The target is a bacterial acyl carrier protein.

Target sequence: MTKEKFLEHLEDALQLDYKLSIDANLEDIEEYDSLGLISVIALYNHLFNVNIPGKILRECKNINDLIALIPSEHLES

Starting antibody Fv, numbered sequentially along each chain: VH: EVQLVQSGAEVKKPGASVKVSCKASGYTPTRYFDHWVRQAPGQGLEWIGGILLLLGKIKYRRKFQGRVTMTADTSTSTVYMELSSLRSEDTAVYYCTREEDTPEMYGMEYWGQGTLVTVSS VL: DVQVTQSPSSLSASVGDRVTITCRSSQSVKPFEQEEMFSWYLHKPGKAPQLLIYGALNRASGVPDRFSGSGSGTDFTLTISSLQPEDFATYYCLQDVGETDTFGQGTKVEIK

Computed backbone of the complex, before any changes:
Amino acid sequence: MTKEKFLEHLEDALQLDYKLSIDANLEDIEEYDSLGLISVIALYNHLFNVNIPGKILRECKNINDLIALIPSEHLES
Amino acid sequence: EVQLVQSGAEVKKPGASVKVSCKASGYTPTRYFDHWVRQAPGQGLEWIGGILLLLGKIKYRRKFQGRVTMTADTSTSTVYMELSSLRSEDTAVYYCTREEDTPEMYGMEYWGQGTLVTVSS
Amino acid sequence: DVQVTQSPSSLSASVGDRVTITCRSSQSVKPFEQEEMFSWYLHKPGKAPQLLIYGALNRASGVPDRFSGSGSGTDFTLTISSLQPEDFATYYCLQDVGETDTFGQGTKVEIK
């Protein structure tokens, strides 16, 4: 999966009506709240069969932090 | 299975610094928190700080802010804690611990053997 | 920083007794992260601490079923249903809230 494809999935999971920049900060995304974190956890489980605890997601500040959580075998350049 | 092996005991004078190492062996996942915890004689456990290496996040307890530095060397699977401006009340056993972030195994499950740091005049 | 008050600070009990240790946090656990924010540890002299309970409720691997955790919000409890001679130790709760982890001050359990 490419980074661009992951961003499309993330936009859908958060129900955004706009495209995310790869440089975006998560604090600027209103939908990235307690309910959004639940949706993102489900996304990683669906796409990569991994469970990312909310504790780890709480430490993320930007899109690159979320990309860093993707298992390396699932990420394409 | 992860094993954490710490550097040996240290004796320091007040005002010096100490750097304790913690080397992980065995296969480790990519998502983990490393923490440092100490116990002074007759006292309880005290959390010093933690590092989430994957995201480059470091947290310190407020009372140690400015005196403690945590670093990591991924090439050697080693985490370090340096405590400066040592005082006699810093005499304690210092533990490194690792929290692997998986559904089945979270919490500080892996502990080093401890490093005694003695600060004496 | 969050304050965690653990009680009692010590107790003496006989083999077979039911033992209850409580922790109260000055800050409520966030709802999303409740089961991951509170844990219990056992510490014996000369050994590293041992994880007993994580996520307030779940026994760690290899922990006997006489150990159980309960609670939510600000109040959490560790119960030992039938104390054994090997349970002589000091017990600690830990809360992970936001920027710091905070241990309770410990409960020393002495076997008569």

All structures and binding effects described here were predicted by computer, and none was measured in a laboratory.

## Step 1: light M37F

Light M37, in CDR-L1, only grazed target R58 in the starting design, which served as the first baseline. Changing it to phenylalanine was predicted to be neutral, so the baseline kept methionine. The ring made the same marginal contact with R58, apparently adding little buried surface.

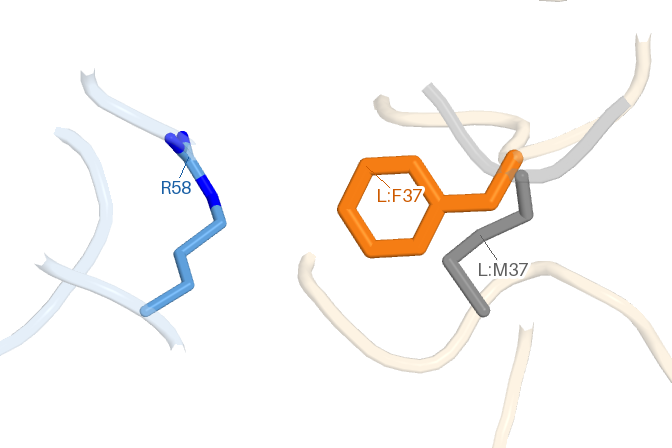
Light M37F beside target R58, with the old binder laid onto the new pose; the old side chain is gray, the new one orange and target residues blue. The close-ups each come from a single predicted structure, whose polar contacts are dashed; the discussion ignores those that don't recur across predictions.

## Step 2: heavy D101V

Heavy D101, in CDR-H3, lay against target P53 and I56. With valine in its place, computed binding went up sharply, and this variant became the baseline.

The valine packed against target P53, K55 and I56. Burying a carboxylate against proline and isoleucine strips away its water without supplying a polar partner, so a nonpolar side chain probably removed that penalty. The surroundings shifted too: heavy R31 traded target I52 for I56 and heavy Y106 met target K55, while heavy L52 lost target I56 and light F32 lost target I41.

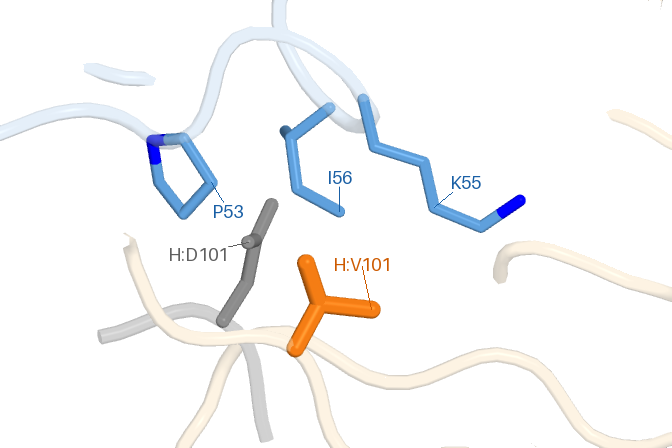
Heavy D101V with target P53, K55 and I56.

## Step 3: light E33D

Light E33, in CDR-L1, rested on target G54. Shortening it to aspartate left predicted binding about level, and the substitution was not kept. The aspartate only brushed target R58, while heavy L52 regained target I56. The glutamate's contact with G54 seemed to be worth little.

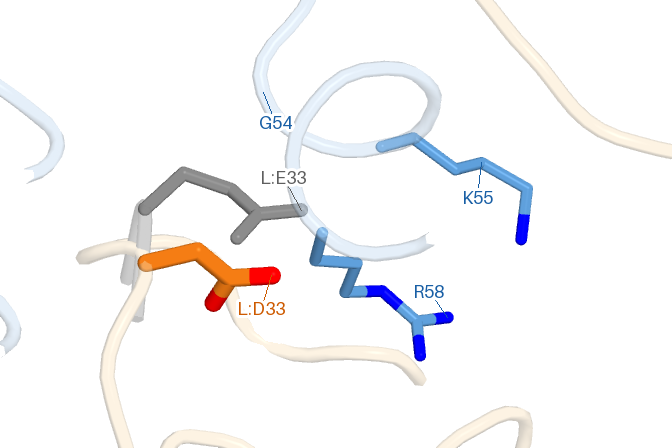
Light E33D near target G54, K55 and R58.

## Step 4: heavy V101A

Heavy V101, which touched target P53, K55 and I56, was trimmed to alanine. Predicted binding was weaker, so valine stayed.

Alanine still reached P53 and I56 but no longer K55, and a new hydrogen bond from heavy R31 to the backbone of target L69 did not make up the difference. Being nonpolar was probably only part of the requirement here, with enough bulk also needed to fill the space.

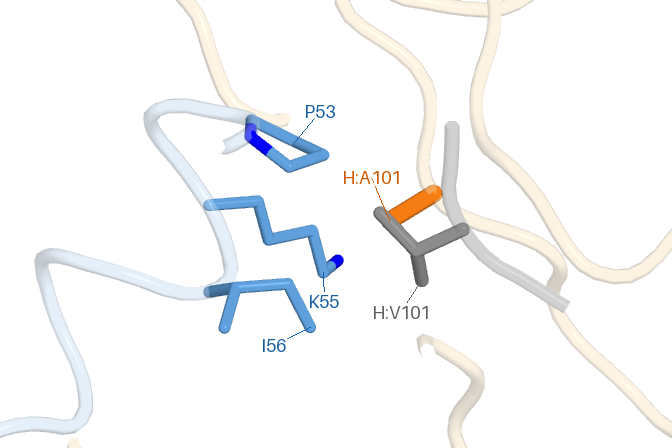
Heavy V101A alongside target P53, K55 and I56.

## Step 5: light F32T

In the baseline, light F32 of CDR-L1 leaned on target S34 and L37, both in helical structure. Threonine was predicted to be harmless, but offered no gain and was not carried forward. It gave up those contacts and merely skimmed target R58, which suggests that the ring's packing was dispensable.

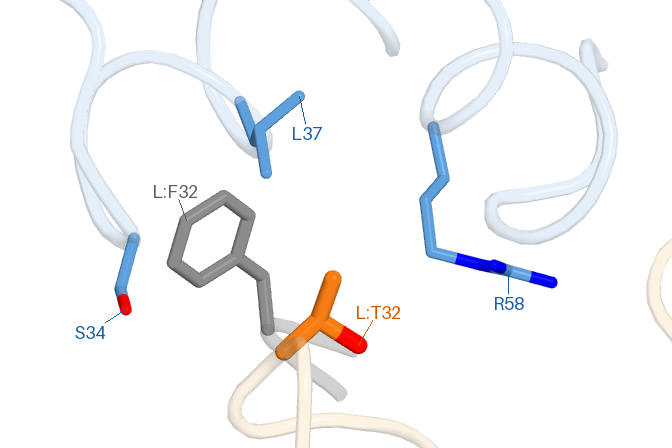
Light F32T with target S34, L37 and R58.

## Step 6: light F32V

The same light F32, lying on target S34 and L37, was next changed to valine. Computed binding hardly moved, and the baseline stood. Valine contacted target L37, G54 and R58. Since aromatic, small polar and small aliphatic residues all fared alike, this looked like a permissive position.

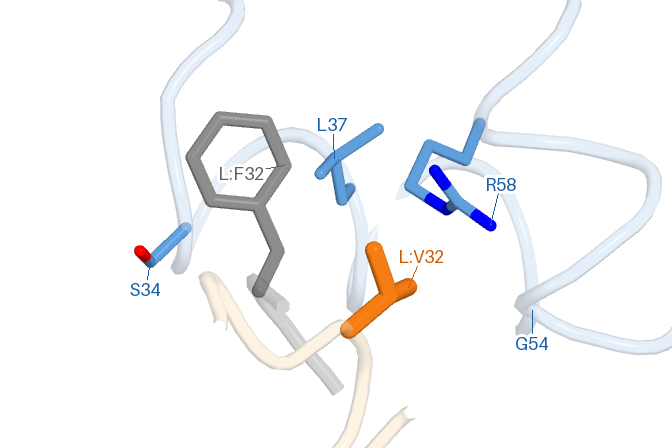
Light F32V among target S34, L37, G54 and R58.

## Step 7: heavy T102W

Heavy T102, in CDR-H3, had only a glancing contact with target P53. Tryptophan was predicted to be strongly deleterious and was dropped.

In the model, the indole packed against target V50, I52, L69 and P71, so the contacts alone did not explain the loss. One possibility is that making room for such a large ring disturbed the fit of the loop.

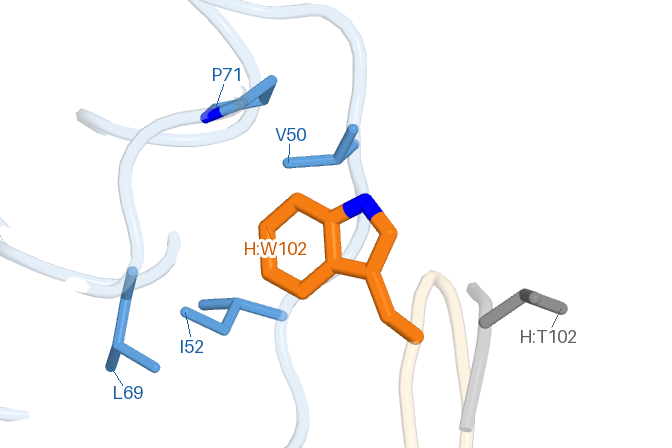
Heavy T102W with target V50, I52, L69 and P71, the old binder superimposed on the new pose.

## Step 8: heavy L55H

Heavy L55, in CDR-H2, packed against target E59 and D65. On its replacement by histidine, computed binding went down steeply, and leucine was retained.

The variant could not be placed reliably on the target, leaving no new contacts to interpret. A flat, polar imidazole may have been a poor match for a space that suited an aliphatic side chain, despite the acidic neighbors.

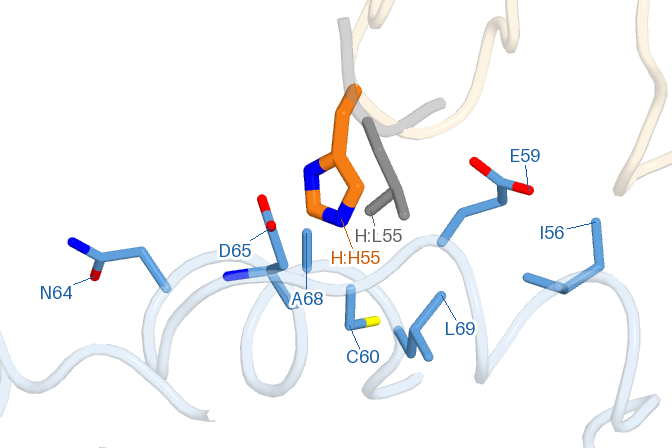
Heavy L55H, laid onto the earlier design's pose, with nearby target residues including I56, E59, D65 and L69.

## Step 9: heavy R31F

Heavy R31, in CDR-H1, sat against target P53 and I56. Phenylalanine was predicted to be beneficial, and it joined heavy V101 in the new baseline.

The ring preserved those contacts and added target V50 and I52. All of these target residues are nonpolar, so an aromatic ring likely covered them better than arginine, whose charged tip prefers water or an acidic partner.

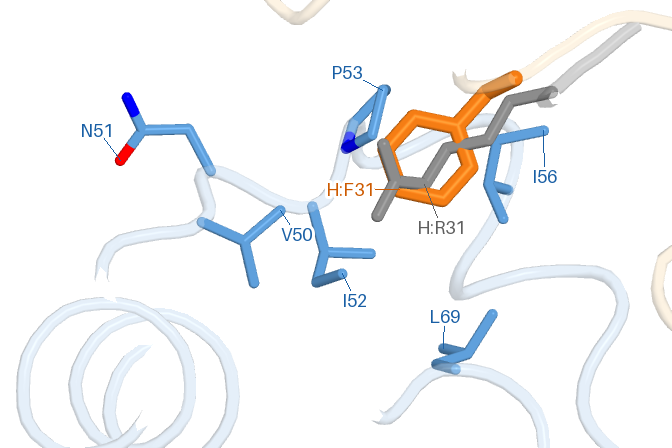
Heavy R31F with target V50, N51, I52, P53, I56 and L69.

## Step 10: light V97D

Light V97, in CDR-L3, was just within reach of target R58. Aspartate made no real difference to predicted binding, and the baseline was unchanged. Although an acid near arginine could in principle form a salt bridge, this one found no consistent contact with the target.

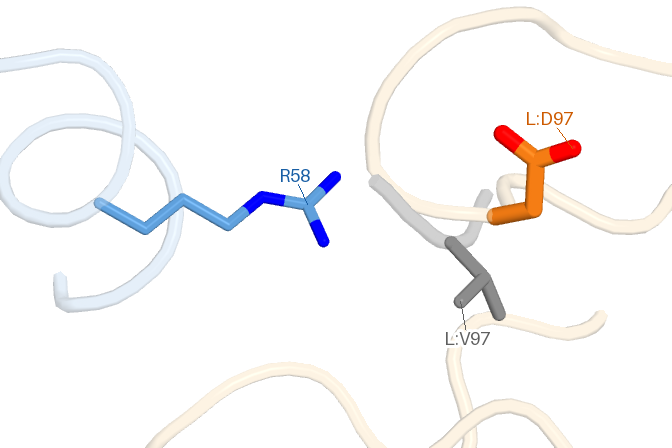
Light V97D and target R58.

## Step 11: heavy Y106W and light M37L/G98Q

Heavy Y106 in CDR-H3 and light M37 both lay against target K55, while light G98 in CDR-L3 grazed target R58. Together, the three substitutions were predicted to be neutral, and none was adopted.

Tryptophan and leucine each maintained the packing on K55, and glutamine made only faint contact with target R58 and E59. The set seemed to reproduce what was already there, although opposing effects could have canceled.

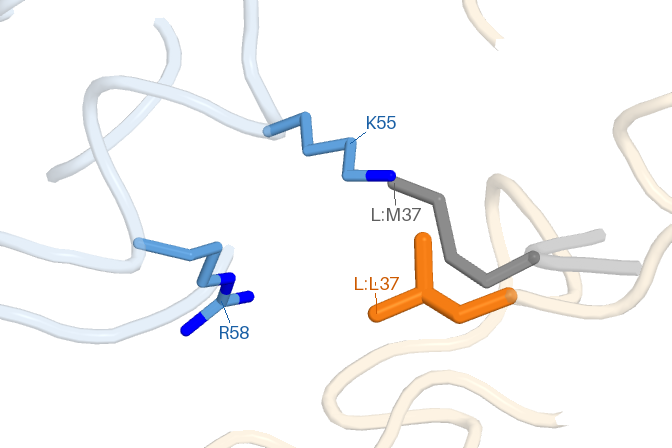
Light M37L with target K55 and R58.

## Step 12: heavy V101Y and light P31W/E99W

Heavy V101 contacted target P53, K55 and I56, whereas light P31 in CDR-L1 and light E99 in CDR-L3 had no stable target partner. Placing aromatics at all three was predicted to be harmful, so the baseline held.

The tyrosine packed on P53 and K55 and hydrogen-bonded to K55, but lost I56. Light W31 met target R58, and light W99 touched K55 and hydrogen-bonded to target E59. Meanwhile, heavy F33 lost E59, and heavy P103 came away from target N51 and P53. The added bulk may have displaced existing packing, but no single substitution can be blamed.

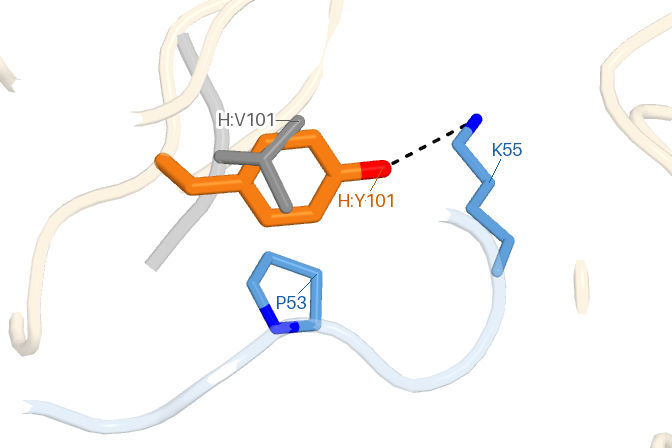
Heavy V101Y with target P53 and K55, the old binder overlaid on the new pose.

## Step 13: heavy E99W

Heavy E99, in CDR-H3, formed a salt bridge with target K55. Tryptophan gave weaker predicted binding and was discarded. It made no lasting target contact, and heavy V101 also slipped off target I56. Loss of the charge pair was the likeliest cause, perhaps compounded by crowding within the loop.

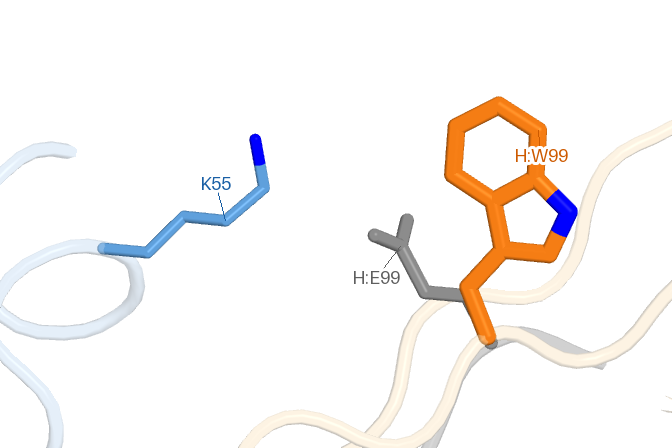
Heavy E99W and target K55.

## Step 14: light M37F

Light M37, now lying against target K55, was changed to phenylalanine on the current baseline. Computed binding stayed about the same, and the variant was not taken up. The ring packed against both K55 and target R58, while heavy V101 lost its contact with K55, so packing may have been redistributed more than increased.

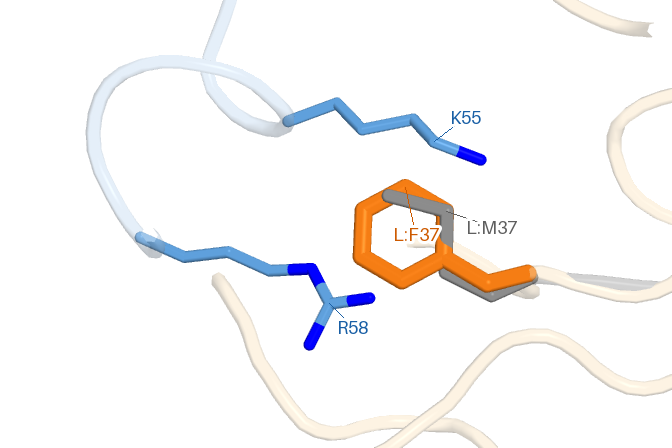
Light M37F beside target K55 and R58.

## Step 15: heavy F33Y

Heavy F33, in CDR-H1, spanned target K55, I56 and E59. Adding a hydroxyl to make tyrosine was predicted to be neutral, and phenylalanine remained. Tyrosine retained the packing and formed a hydrogen bond to E59. That bond probably just repaid the cost of taking both polar groups out of water.

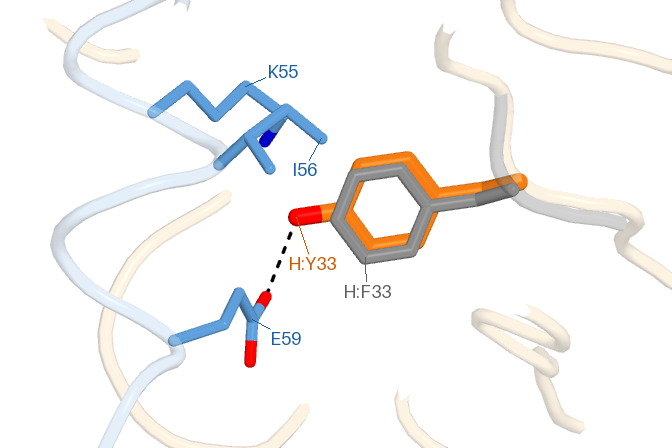
Heavy F33Y with target K55, I56 and E59.

## Step 16: heavy L55I

Heavy L55 touched target E59, D65 and L69 in this baseline. Its isomer isoleucine was predicted to be harmless, though no better, and was not kept.

Isoleucine held those contacts and added target A68. Nearby, heavy K57 moved its salt bridge from D65 to E59, hydrogen-bonded to the E59 backbone and approached the like charge of target K61. Taken with the histidine result, this suggested that aliphatic character mattered more at heavy 55 than the exact branching.

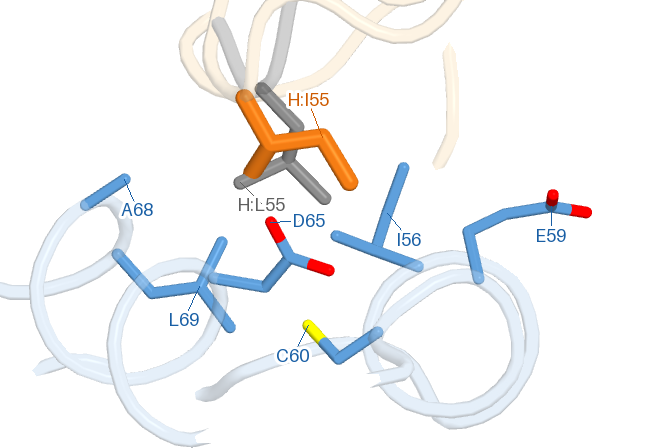
Heavy L55I among target I56, E59, C60, D65, A68 and L69.

## Step 17: light E33L/Q34G/M37F

Within CDR-L1, light E33 brushed target S34, light Q34 had no regular target contact, and light M37 rested on target K55. With all three replaced, predicted binding was stronger, and the variant became the baseline.

Leucine packed against target L37, glycine made no consistent contact, and phenylalanine lay on target K55 and R58, with heavy V101 again losing K55. Because light M37F alone had been neutral, the gain presumably required at least one of the other substitutions. Leucine may have supplied hydrophobic contact while glycine let the loop adjust, but neither was tested separately.

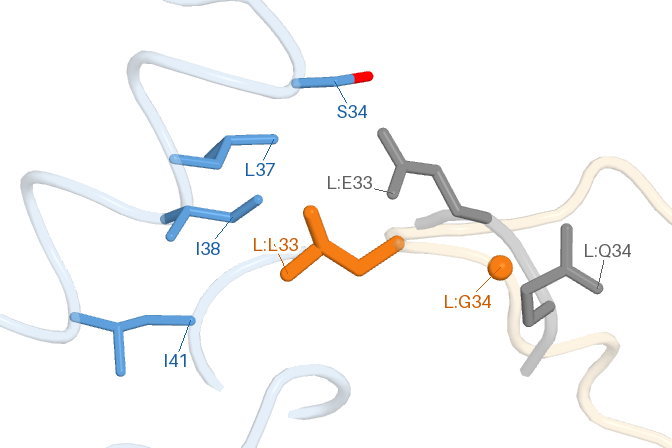
Light E33L/Q34G with target S34, L37, I38 and I41.

## The resulting design

The best design overall carried heavy R31F/D101V and light E33L/Q34G/M37F. Its predicted binding was far stronger than that of the start, and its interface was modeled with confidence.

Final sequence: VH: EVQLVQSGAEVKKPGASVKVSCKASGYTPTFYFDHWVRQAPGQGLEWIGGILLLLGKIKYRRKFQGRVTMTADTSTSTVYMELSSLRSEDTAVYYCTREEVTPEMYGMEYWGQGTLVTVSS VL: DVQVTQSPSSLSASVGDRVTITCRSSQSVKPFLGEEFFSWYLHKPGKAPQLLIYGALNRASGVPDRFSGSGSGTDFTLTISSLQPEDFATYYCLQDVGETDTFGQGTKVEIK

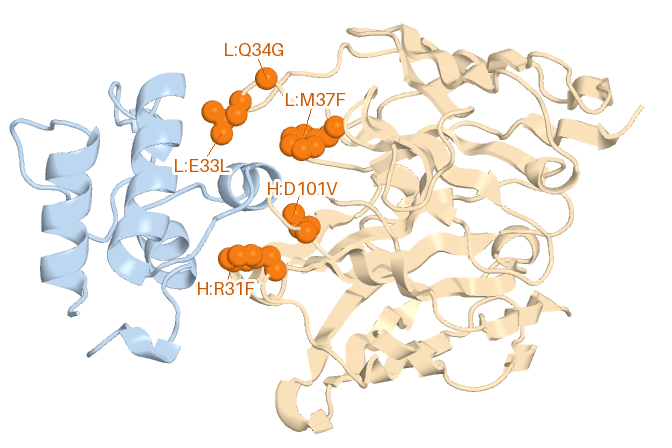
The whole final complex, with the target pale blue, the binder pale orange and side chains that differ from the start as orange spheres.

## What this target wants

The predictions favored nonpolar coverage of target V50, I52, P53 and I56. Valine at heavy 101 was much better than aspartate and better than alanine, and phenylalanine outperformed arginine at heavy 31. Alongside these, heavy 33 accepted phenylalanine or tyrosine, and heavy 55 accepted leucine or isoleucine.

They also favored keeping an acid at heavy 99 to pair with target K55. The final model had further salt bridges from light D96 to target K55 and R58, from heavy K59 to target E59, and from heavy K57 to target D65, although those binder residues were never varied. The light chain was more forgiving where tested, and did best with leucine, glycine and phenylalanine together at 33, 34 and 37.

The predictions argued against histidine at heavy 55, tryptophan at heavy 99 or 102, and large aromatics introduced together at heavy 101 and light 31 and 99. Extra contacts or hydrogen bonds did not reliably raise computed binding. The favored pattern was a well-sized hydrophobic side chain on nonpolar target surface, with the neighboring charge pairs intact.